The target was a PoNi C-terminal domain-containing protein from Curtobacterium, possibly a single domain of the full protein.

Target sequence: MQPRDRRVSAAYWDDALRILSRNVEQFRPFSHAFRSDDVRAGIMRTTTNFNSALSLSGARYSAGVPVAALAVDVESVVTVWETWNRYAAVPDAGFPLDPLEFDNKSTYYNALWLASVARCVGVESVLMDRLVEVVAAAGGADPVLGVLLGIEPVRDSVWHKRPFQNLLTAAVGEPARAEAALLRYVQSWEKNISFIWWAPALQAVQGDRFAKYFGYWAWEAAGLVVARGLDDTALRSSPYYPVDLCVVP

Its site combined helical residues, including Arg18, Arg22, Phe27, Arg40, Met44, Arg45 and Thr48, with loops carrying Phe95, Phe195, Trp197 and Phe210. Every structure and outcome described here, and so every claim about binding, came from computational prediction rather than measurement.

Starting minibinder, 88 residues: MSEKKKEELLKELEKKLKKISKELLKNIKIDVYIAPHIFGGIALDLSEENGNILTMEEMDKVILKMGEEFQPKYKKVKKKAKKKGGKK

Predicted starting complex, target first:
């Protein structure tokens, strides 16, 4: 298996997959099914595994896992999202959990990520419907999520103009204008996502041991390319463009 | 002897979680929901480095204790940042 991300060693990716899979599996009994018998542990394990499951999906792409296999990762994260919402709805749990809502930029970005991968790999309609439901619960699709999910948006504007205004142009603009906006977005990608907790993760890598870096990929650019059939020639030279997602059989 | 080693590892885990909690509270850009991700990862790493002698239940007691100490402090910091950064 040849890594798609060569910023770190192949041994790093082996360790990343081992550790992230360990984390997801250790907490699965709480994060992938609601446990009414221990809500406090459920909250802690589900919030842990939400980030672990997302990171695992990114690391698997980075490590060179076939893109069709990423449907499993989409389902895993959607399941944890659904379980999170179940725990967040428990009154007086003694350890309150905020629901996942798009007023939070990171939550919105995670939805862009999931919707883009789901679109690119062509997940089954049942899983897409589940993803649509968690998006609805989080505040509903803007035009960008609407294009990615194949649904009507509930608003005319993108949830967060900074930094995602160019994604709106890419979602609704004429093809040439959309392609130009998407190129500008990808060219500034690291700056655009610098607000996210994992943005500096590459800086912590010191060798072959996993250090939370799972790859830097503009999933949302690939999602919009696939959903709209845009010309991605100018994007393919970018180190942030997940080109293999755009060659779906 | 194994019980003494477990007790020492659980104390070390608590120390590591207290340290990272202080660092997280200094950086208001970090979302509250990422703290459990970091706590769980630190606990699993420490256990693995020491032969996986800690059970999930044993680690959870420390993680939940630190989460209970962290959450009110984070809410206070988040409330100040929201008030300073905007009225909406």
């Amino acid at each position: 298996m040849q890594p798609r991300d060569r910023r770190v060693s192949a041994a790093y990716w082996d360790d990343a997959l081992r550790i992230l899979s360990r984390n997801v599996e250790q907490f699965r009994p709480f994060s992938h099914a609601f446990r009414s018998d221990d809500v406090r542990a459920g909250i802690m394990r589900t919030t842990t595994n939400f980030n672990s499951a997302l990171s695992l999906s990114g690391a698997r792409y980075s490590a060179g896992v076939p893109v069709a296999a990423l449907a499993v990762d989409v389902e895993s994260v959607v399941t944890v999202w659904e379980t999170w919402n179940r725990y967040a709805a428990v009154p007086d749990a003694g350890f309150p959990l905020d629901p996942l809502e798009f007023d939070n930029k990171s939550t919105y970005y995670n939805a862009l990520w999931l919707a883009s991968v789901a679109r690119c790999v062509g997940v089954e309609s049942v899983l897409m419907d589940r993803l649509v439901e968690v998006v609805a619960a989080a505040g509903g699709a803007d035009p960008v999520l609407g294009v990615l999910l194949g649904i009507e948006p509930v608003r005319d504007s993108v949830w967060h103009k900074r930094p995602f205004q160019n994604l709106l142009t890419a979602a609704v603009g004429e093809p040439a204008r959309a392609e130009a906006a998407l190129l500008r977005y990808v060219q500034s990608w690291e700056k655009n996502i610098s607000f996210i907790w994992w943005a500096p993760a590459l800086q912590a890598v010191q060798g072959d041991r996993f250090a939370k870096y799972f790859g830097y990929w503009a999933w949302e650019a690939a999602g919009l390319v696939v959903a709209r059939g845009l010309d991605d020639t100018a994007l393919r030279s970018s180190p942030y463009y997940p080109v293999d997602l755009c060659v779906v059989p | 002897m194994s019980e003494k080693k477990k007790e020492e590892l659980l104390k070390e885990l608590e120390k590591k979680l207290k340290k990272i909690s202080k660092e997280l509270l200094k950086n208001i850009k970090i979302d509250v929901y990422i703290a459990p991700h970091i706590f769980g990862g630190i606990a699993l790493d420490l256990s693995e480095e020491n032969g996986n002698i800690l059970t999930m239940e044993e680690m959870d007691k420390v993680i939940l204790k630190m989460g209970e100490e962290f959450q009110p402090k984070y809410k206070k910091v988040k409330k100040k940042a929201k008030k300073k950064g905007g009225k909406k």

This design met the target mainly through its second and third helices. It was the first reference, the best design so far, on which each variant was built and against which it was judged. Mutations always refer to the binder.

Asp60Glu, in the third helix, was disfavored by the calculation. The aspartate had formed a salt bridge with target Arg45, whereas the variant could not be placed reliably on the target. Glutamate keeps the charge but adds a methylene, so the extra reach may have been awkward in this starting interface. The mutation was dropped.

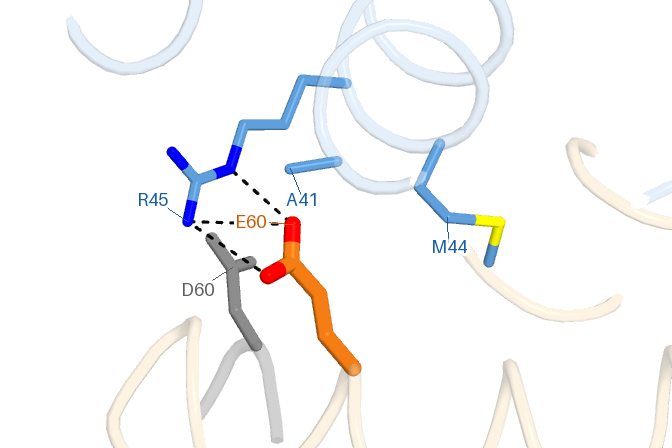
Asp60Glu near target Met44 and Arg45, with the old side chain in gray, the new one in orange and target residues in blue. Each close-up shows one of several predicted models, with close polar atoms joined by dashes; the discussion ignores those that don't recur across predictions.

The calculation also disfavored Asp45Ala, in the second helix. Asp45 had paired with target Arg22, and with alanine no dependable binding arrangement emerged. A methyl group cannot balance an arginine's charge, which suggested that the salt bridge helped position the helix. Asp45 stayed.

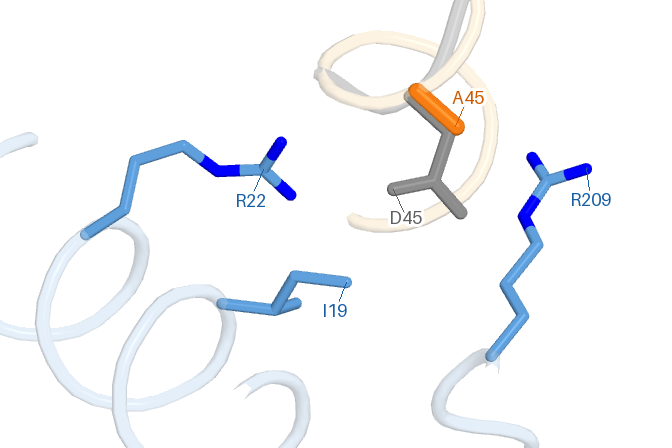
Asp45Ala beside target Ile19, Arg22 and Arg209, with the variant overlaid on the earlier design's pose.

Ile34Leu/Pro36Met/Glu68Asn was favored and became the reference. In the second helix, Leu34 lay against target Trp197 as isoleucine had. Met36 kept proline's contact with target Met44 but lost the one with Thr47 and a backbone hydrogen bond to Thr48. In the third helix, Asn68 only grazed target Arg40 and Phe95, giving up glutamate's salt bridge to the arginine.

Elsewhere, binder Lys29, Val32 and Tyr33 gained packing against target Phe195, Phe95 and Thr47, respectively, while binder Asp31 lost its hydrogen bond to target Asn104. Removing a proline may have relaxed the helix, but no single mutation could be credited.

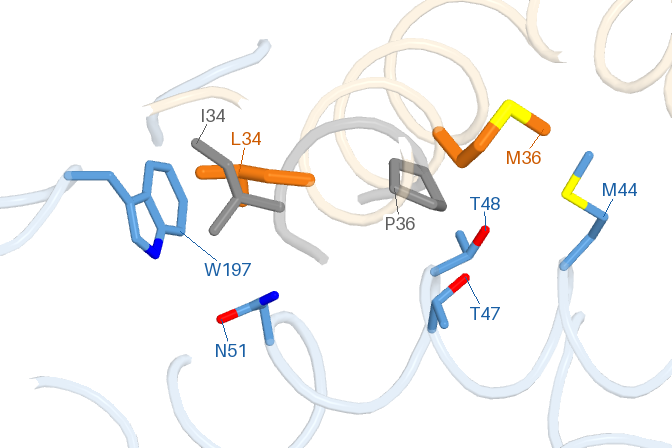
Pro36Met and Ile34Leu with target Met44, Thr47, Thr48, Asn51 and Trp197.

Tyr33Ser/Ile38Phe/Asn68Gln was neither favored nor disfavored. Tyr33, in the second helix, had rested on target Thr47, Leu97 and Asp98 and hydrogen-bonded to the backbone of Pro96; the small serine kept only Thr47. Phe38 added target Trp197 to isoleucine's contact with Phe210, Gln68 merely brushed target Arg40, and binder His37 gained a hydrogen bond to target Ser52. Gains and losses may have cancelled, and the reference stood.

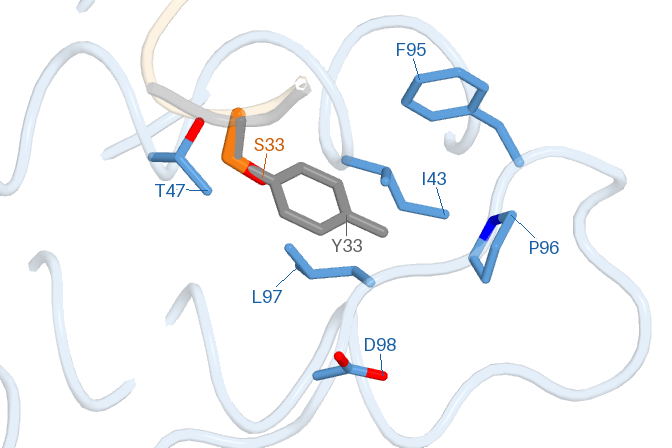
Tyr33Ser with target Thr47, Phe95, Pro96, Leu97 and Asp98.

Ile20Leu/Tyr33Ile/Glu49Met/Gly67Leu was strongly disfavored and was discarded. No trustworthy complex was predicted. In the reference, Ile20 in the first helix had touched target Phe210, Tyr33 had spanned target Thr47 and the Pro96–Asp98 loop, Glu49 had lacked a steady partner, and Gly67 had just reached target Phe95. Leucine may have been too bulky in place of glycine, although any of the four mutations could have contributed.

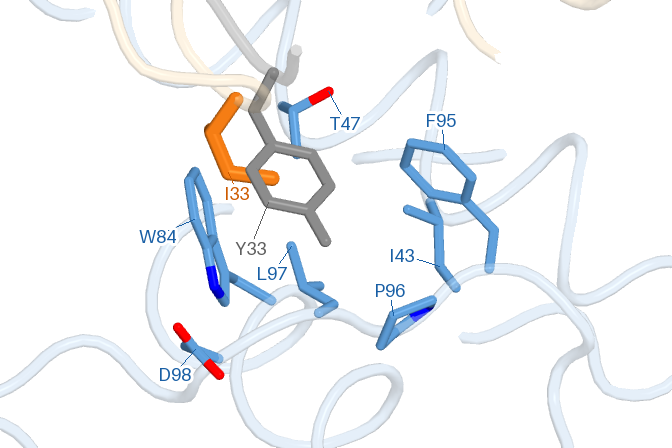
Tyr33Ile among target Thr47, Trp84, Pro96, Leu97 and Asp98.

The calculation was indifferent to Lys29His/Tyr33Gln/Gln71Val. Lys29, in the loop before the second helix, had hydrogen-bonded to the backbone of target Ser194 and lain against Phe195. Histidine bonded to the Phe195 backbone instead and packed on both Phe195 and Trp197. Gln33 touched target Thr47, Trp84 and Leu97 but lost tyrosine's hydrogen bond, while Val71 firmed up a faint contact with target Phe95. Tyrosine at 33 again appeared replaceable, at least alongside other changes. Nothing was carried forward.

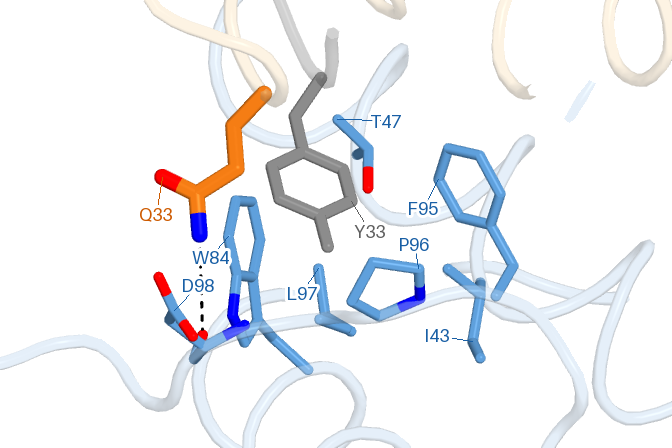
Tyr33Gln with target Thr47, Trp84, Pro96 and Leu97.

Asn68Asp was favored by the calculation and gave a new reference. Where the amide had hardly touched target Arg40 and Phe95, the carboxylate formed a salt bridge with Arg40. The two side chains are nearly identical in size and shape, so the predicted gain most likely came from the charge.

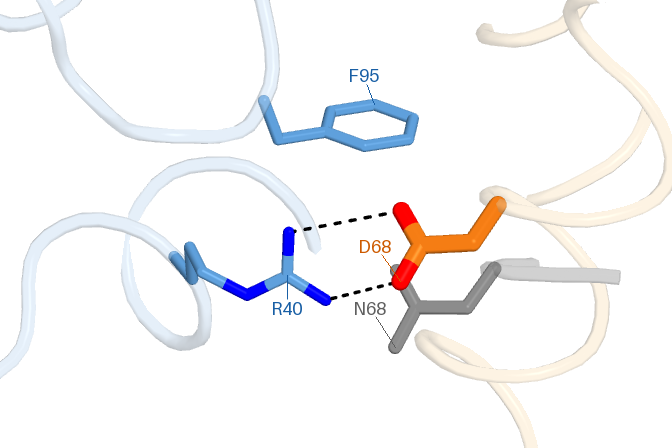
Asn68Asp next to target Arg40 and Phe95.

Lys29Asp/Met36Tyr/Asp68Glu was heavily disfavored and went no further. Asp29 lost lysine's hydrogen bond to target Ser194 and its packing on Trp197, and scarcely reached Phe195. Tyr36 kept methionine's contacts with target Met44 and Phe95 and added a backbone hydrogen bond to Thr48, while Glu68 retained the Arg40 salt bridge. Binder Val32, however, came away from target Phe95. A short acid is a poor partner for aromatic faces, making Asp29 a plausible but unproven cause.

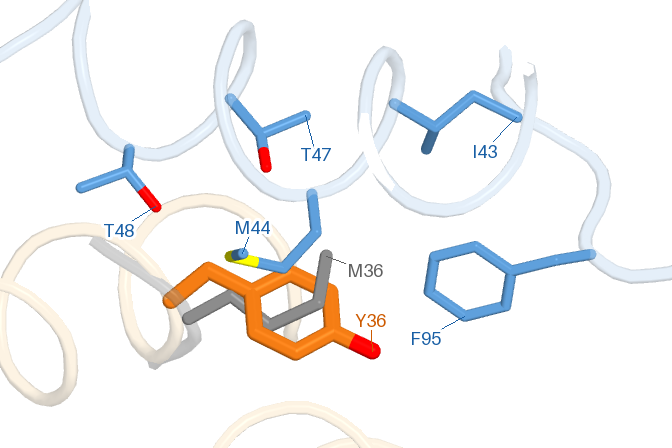
Met36Tyr among target Ile43, Met44, Thr47, Thr48 and Phe95.

Lys88Arg made no appreciable difference to the calculation and was not kept. Neither side chain at the binder's C-terminus had a persistent target contact, so exchanging one positive residue for another had little to act on.

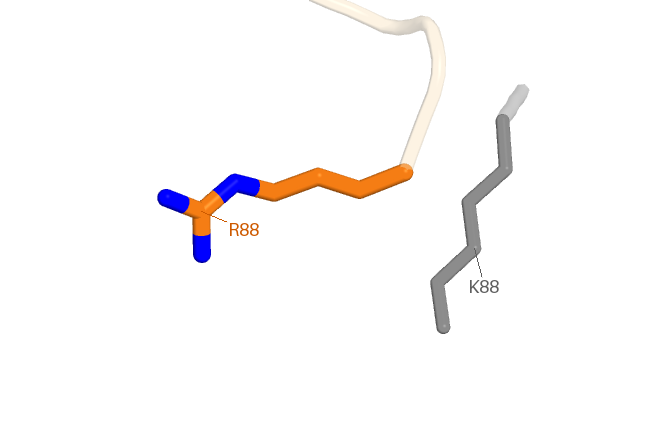
Lys88Arg with the old binder overlaid on the new pose and no target residue close enough to draw.

Leu24Phe/Gly40Glu/Leu44Arg/Asp68Ser was sharply disfavored, and the reference held. The variant had no well-defined position on the target. Previously, Leu24 had touched target Phe210, Gly40 had made no steady contact, Leu44 had nestled against target Asn23, Gln26 and Phe27, and Asp68 had paired with target Arg40. Serine removed that charge pair, and the other mutations brought bulk or charge near aromatic surfaces. Arginine at 44 may also have been repelled by target Arg22, but these effects could not be separated.

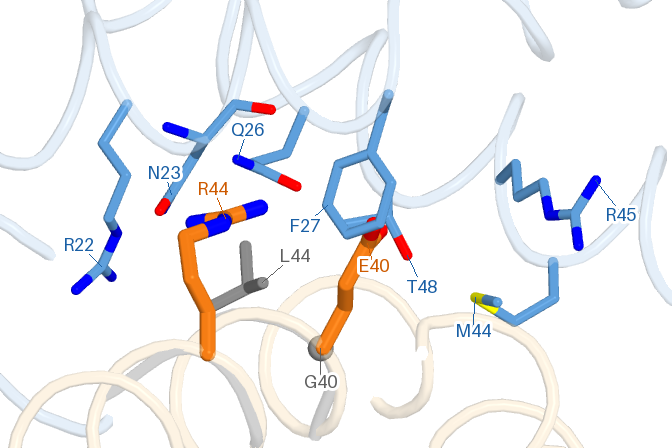
Leu44Arg and Gly40Glu near target Arg22, Gln26, Phe27 and Thr48, with the variant overlaid on the earlier design's pose.

The calculation strongly disfavored Asp68Tyr, which was set aside. The ring packed on target Phe95 at the cost of the Arg40 salt bridge, and the binder shifted. Binder Ile20 and Leu24 lost target Phe210, and binder Lys29 lost target Trp197. Since uncharged asparagine and glutamine had been tolerated here, the ring's bulk probably added to the cost of losing the charge.

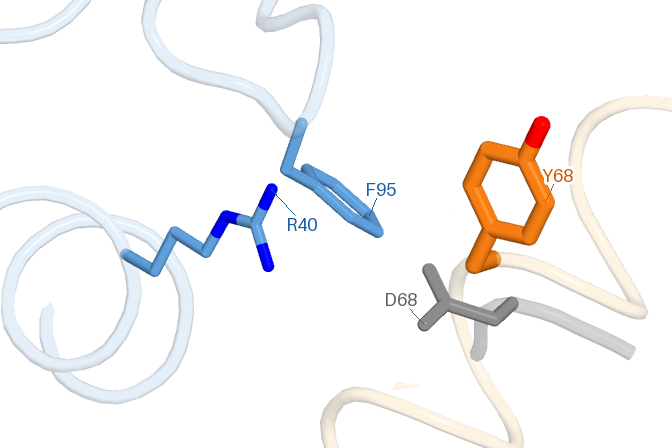
Asp68Tyr beside target Arg40 and Phe95.

Leu44Val was disfavored by a wide margin, so leucine remained. From the second helix, leucine had covered target Asn23, Gln26 and Phe27, whereas valine touched only Arg22. Valine is shorter, branches closer to the backbone and suits helices less well. It apparently could not fill this patch despite being hydrophobic.

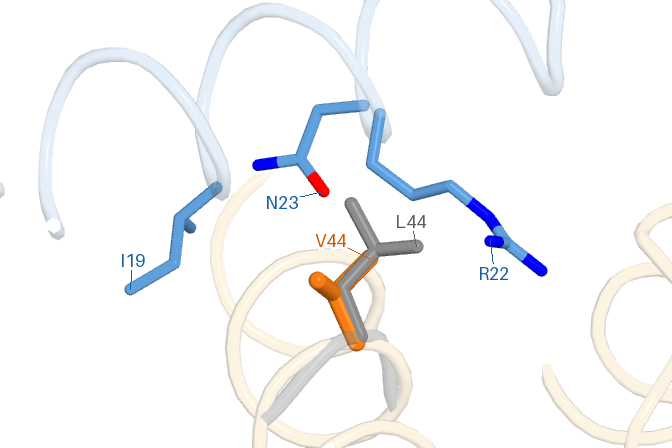
Leu44Val near target Ile19, Arg22 and Asn23, with the old binder overlaid on the new pose.

Leu34Ile, a return to the starting residue, was favored and entered the reference. Both isomers packed on target Trp197, and the only other change was that binder Ile30 lost contact with that ring, so the contacts did not explain the gain. The result did suggest that the earlier triple mutation had been favored in spite of its leucine.

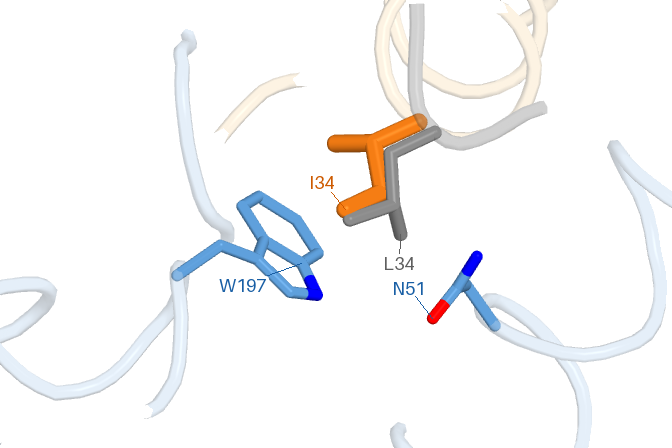
Leu34Ile with target Asn51 and Trp197.

Lys29Phe/Gly40Ala/Lys88Arg was strongly disfavored by the calculation and was not adopted. Phe29 kept target Phe195 but lost lysine's contacts with Ser194 and Trp197. Ala40, in the second helix, packed on target Phe27 and Thr48, where glycine had only skimmed Phe27, and Arg88 remained free. Binder Ile30 regained target Trp197, Glu49 paired with target Arg209, and Met56 met target Gln26. However, binder Ile20, Glu23 and Leu24 all left target Phe210. As with Asp68Tyr, losing this first-helix contact may have been costly.

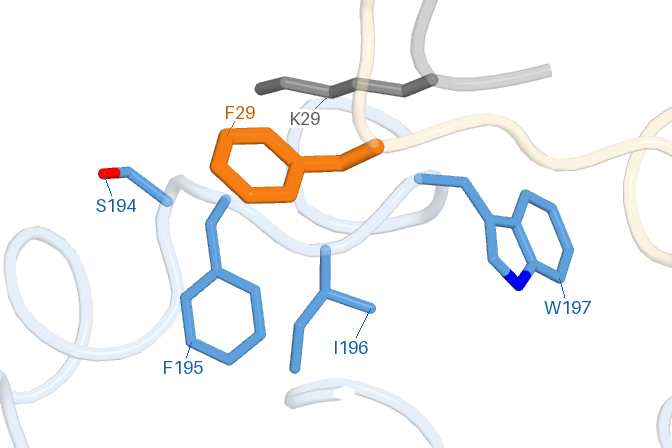
Lys29Phe beside target Ser194, Phe195, Ile196 and Trp197.

The calculation favored Gly40Ala/Asp60Glu/Gly67Ala/Lys88Arg, and all four mutations were carried forward. Ala40 again settled against target Phe27 and Thr48, and Ala67 turned glycine's marginal contact with target Phe95 into packing. Glu60 preserved aspartate's contact with target Met44 and its salt bridge to Arg45, while Arg88 had no steady partner. Binder His37 gained a hydrogen bond to target Ser52, and binder Met56 reached target Gln26.

Alanine stabilizes helices relative to glycine and can fill small gaps, which offered a reasonable explanation, though neither alanine was tested alone. Asp60Glu had been disfavored in the starting design, so its effect either depended on its surroundings or was outweighed here.

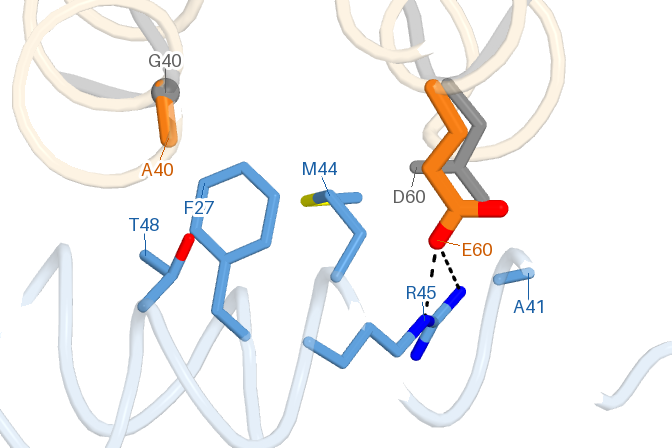
Asp60Glu and Gly40Ala with target Phe27, Met44, Arg45 and Thr48.

Lys16Glu/Lys29Phe/Glu58Asp came out level with the reference, which was retained. Positions 16 and 58, in the first and third helices, had no lasting target contacts before or after. Phe29 kept lysine's packing on target Phe195 and Trp197 without the Ser194 hydrogen bond. Binder Tyr33 traded target Leu97 and a hydrogen bond to the Asp98 backbone for Ile43, Phe95 and Pro96, and binder His37 lost its bond to target Ser52. These exchanges seemed roughly to balance.

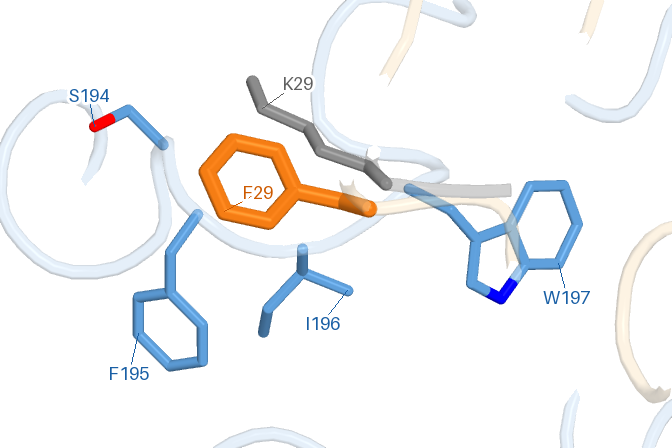
Lys29Phe with target Ser194, Phe195 and Trp197, in the variant also carrying Lys16Glu/Glu58Asp.

Lys29Phe alone was neither favored nor disfavored, and lysine stayed. The ring covered target Phe195 and Trp197, while the Ser194 hydrogen bond and binder Ile38's contact with target Phe210 disappeared. Aromatic packing could apparently substitute for lysine's long chain and hydrogen bond. The large setback of Lys29Phe/Gly40Ala/Lys88Arg thus seemed specific to that combination and background, since each of its mutations was tolerated elsewhere.

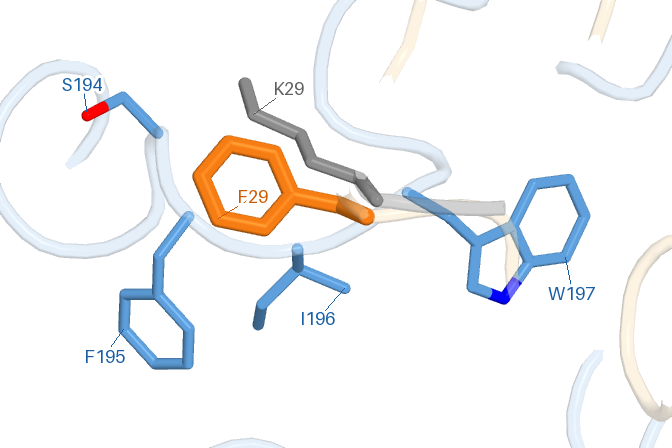
Lys29Phe as a single mutation, beside target Ser194, Phe195 and Trp197.

The best design overall differed from the start by Pro36Met/Gly40Ala/Asp60Glu/Gly67Ala/Asp68 in place of Glu68, plus Lys88Arg at the C-terminus. The calculation strongly favored it over the starting design and modelled its interface with confidence.

Final sequence: MSEKKKEELLKELEKKLKKISKELLKNIKIDVYIAMHIFAGIALDLSEENGNILTMEEMEKVILKMADEFQPKYKKVKKKAKKKGGKR

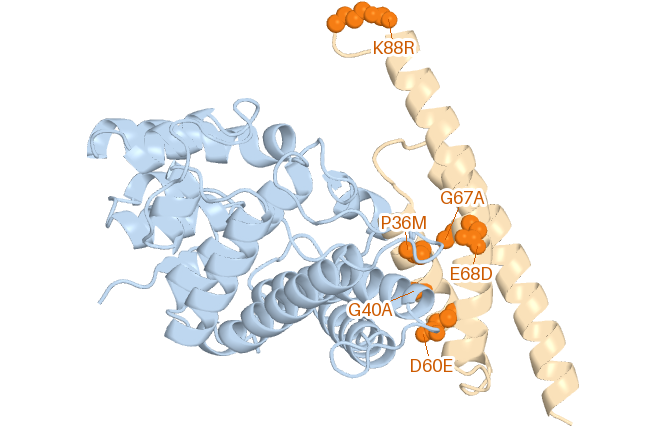
The final complex, with the target in pale blue, the binder in pale orange and side chains that differ from the start as orange spheres.

Taken together, the predictions favored a binder that set acids against the target's arginines: Asp45 and Glu48 at Arg22, Glu48 also at Arg18, an acid at 60 facing Arg45, and Asp68 at Arg40. Single mutations supported Asp45 and Asp68 most directly. Between these charges, the favored design placed Leu44 on target Asn23, Gln26 and Phe27, Ile34 on Trp197, and Met36, Ile63 and Leu64 on Met44. Small alanines at 40 and 67 fitted against target Phe27 and Phe95, binder His37 hydrogen-bonded to target Thr48 and Ser52, and binder Ile20, Glu23 and Leu24 covered target Phe210.

Position 29 accepted lysine, histidine or phenylalanine against target Phe195 and Trp197, position 33 allowed some variation, and position 88 mattered little. The predictions argued against removing the acid at 45, shortening Leu44, placing a large ring at 68 or pulling the first helix off target Phe210. With less certainty, because these were tried only in combinations, they also discouraged an acid at 29 and large side chains at 40 or 67.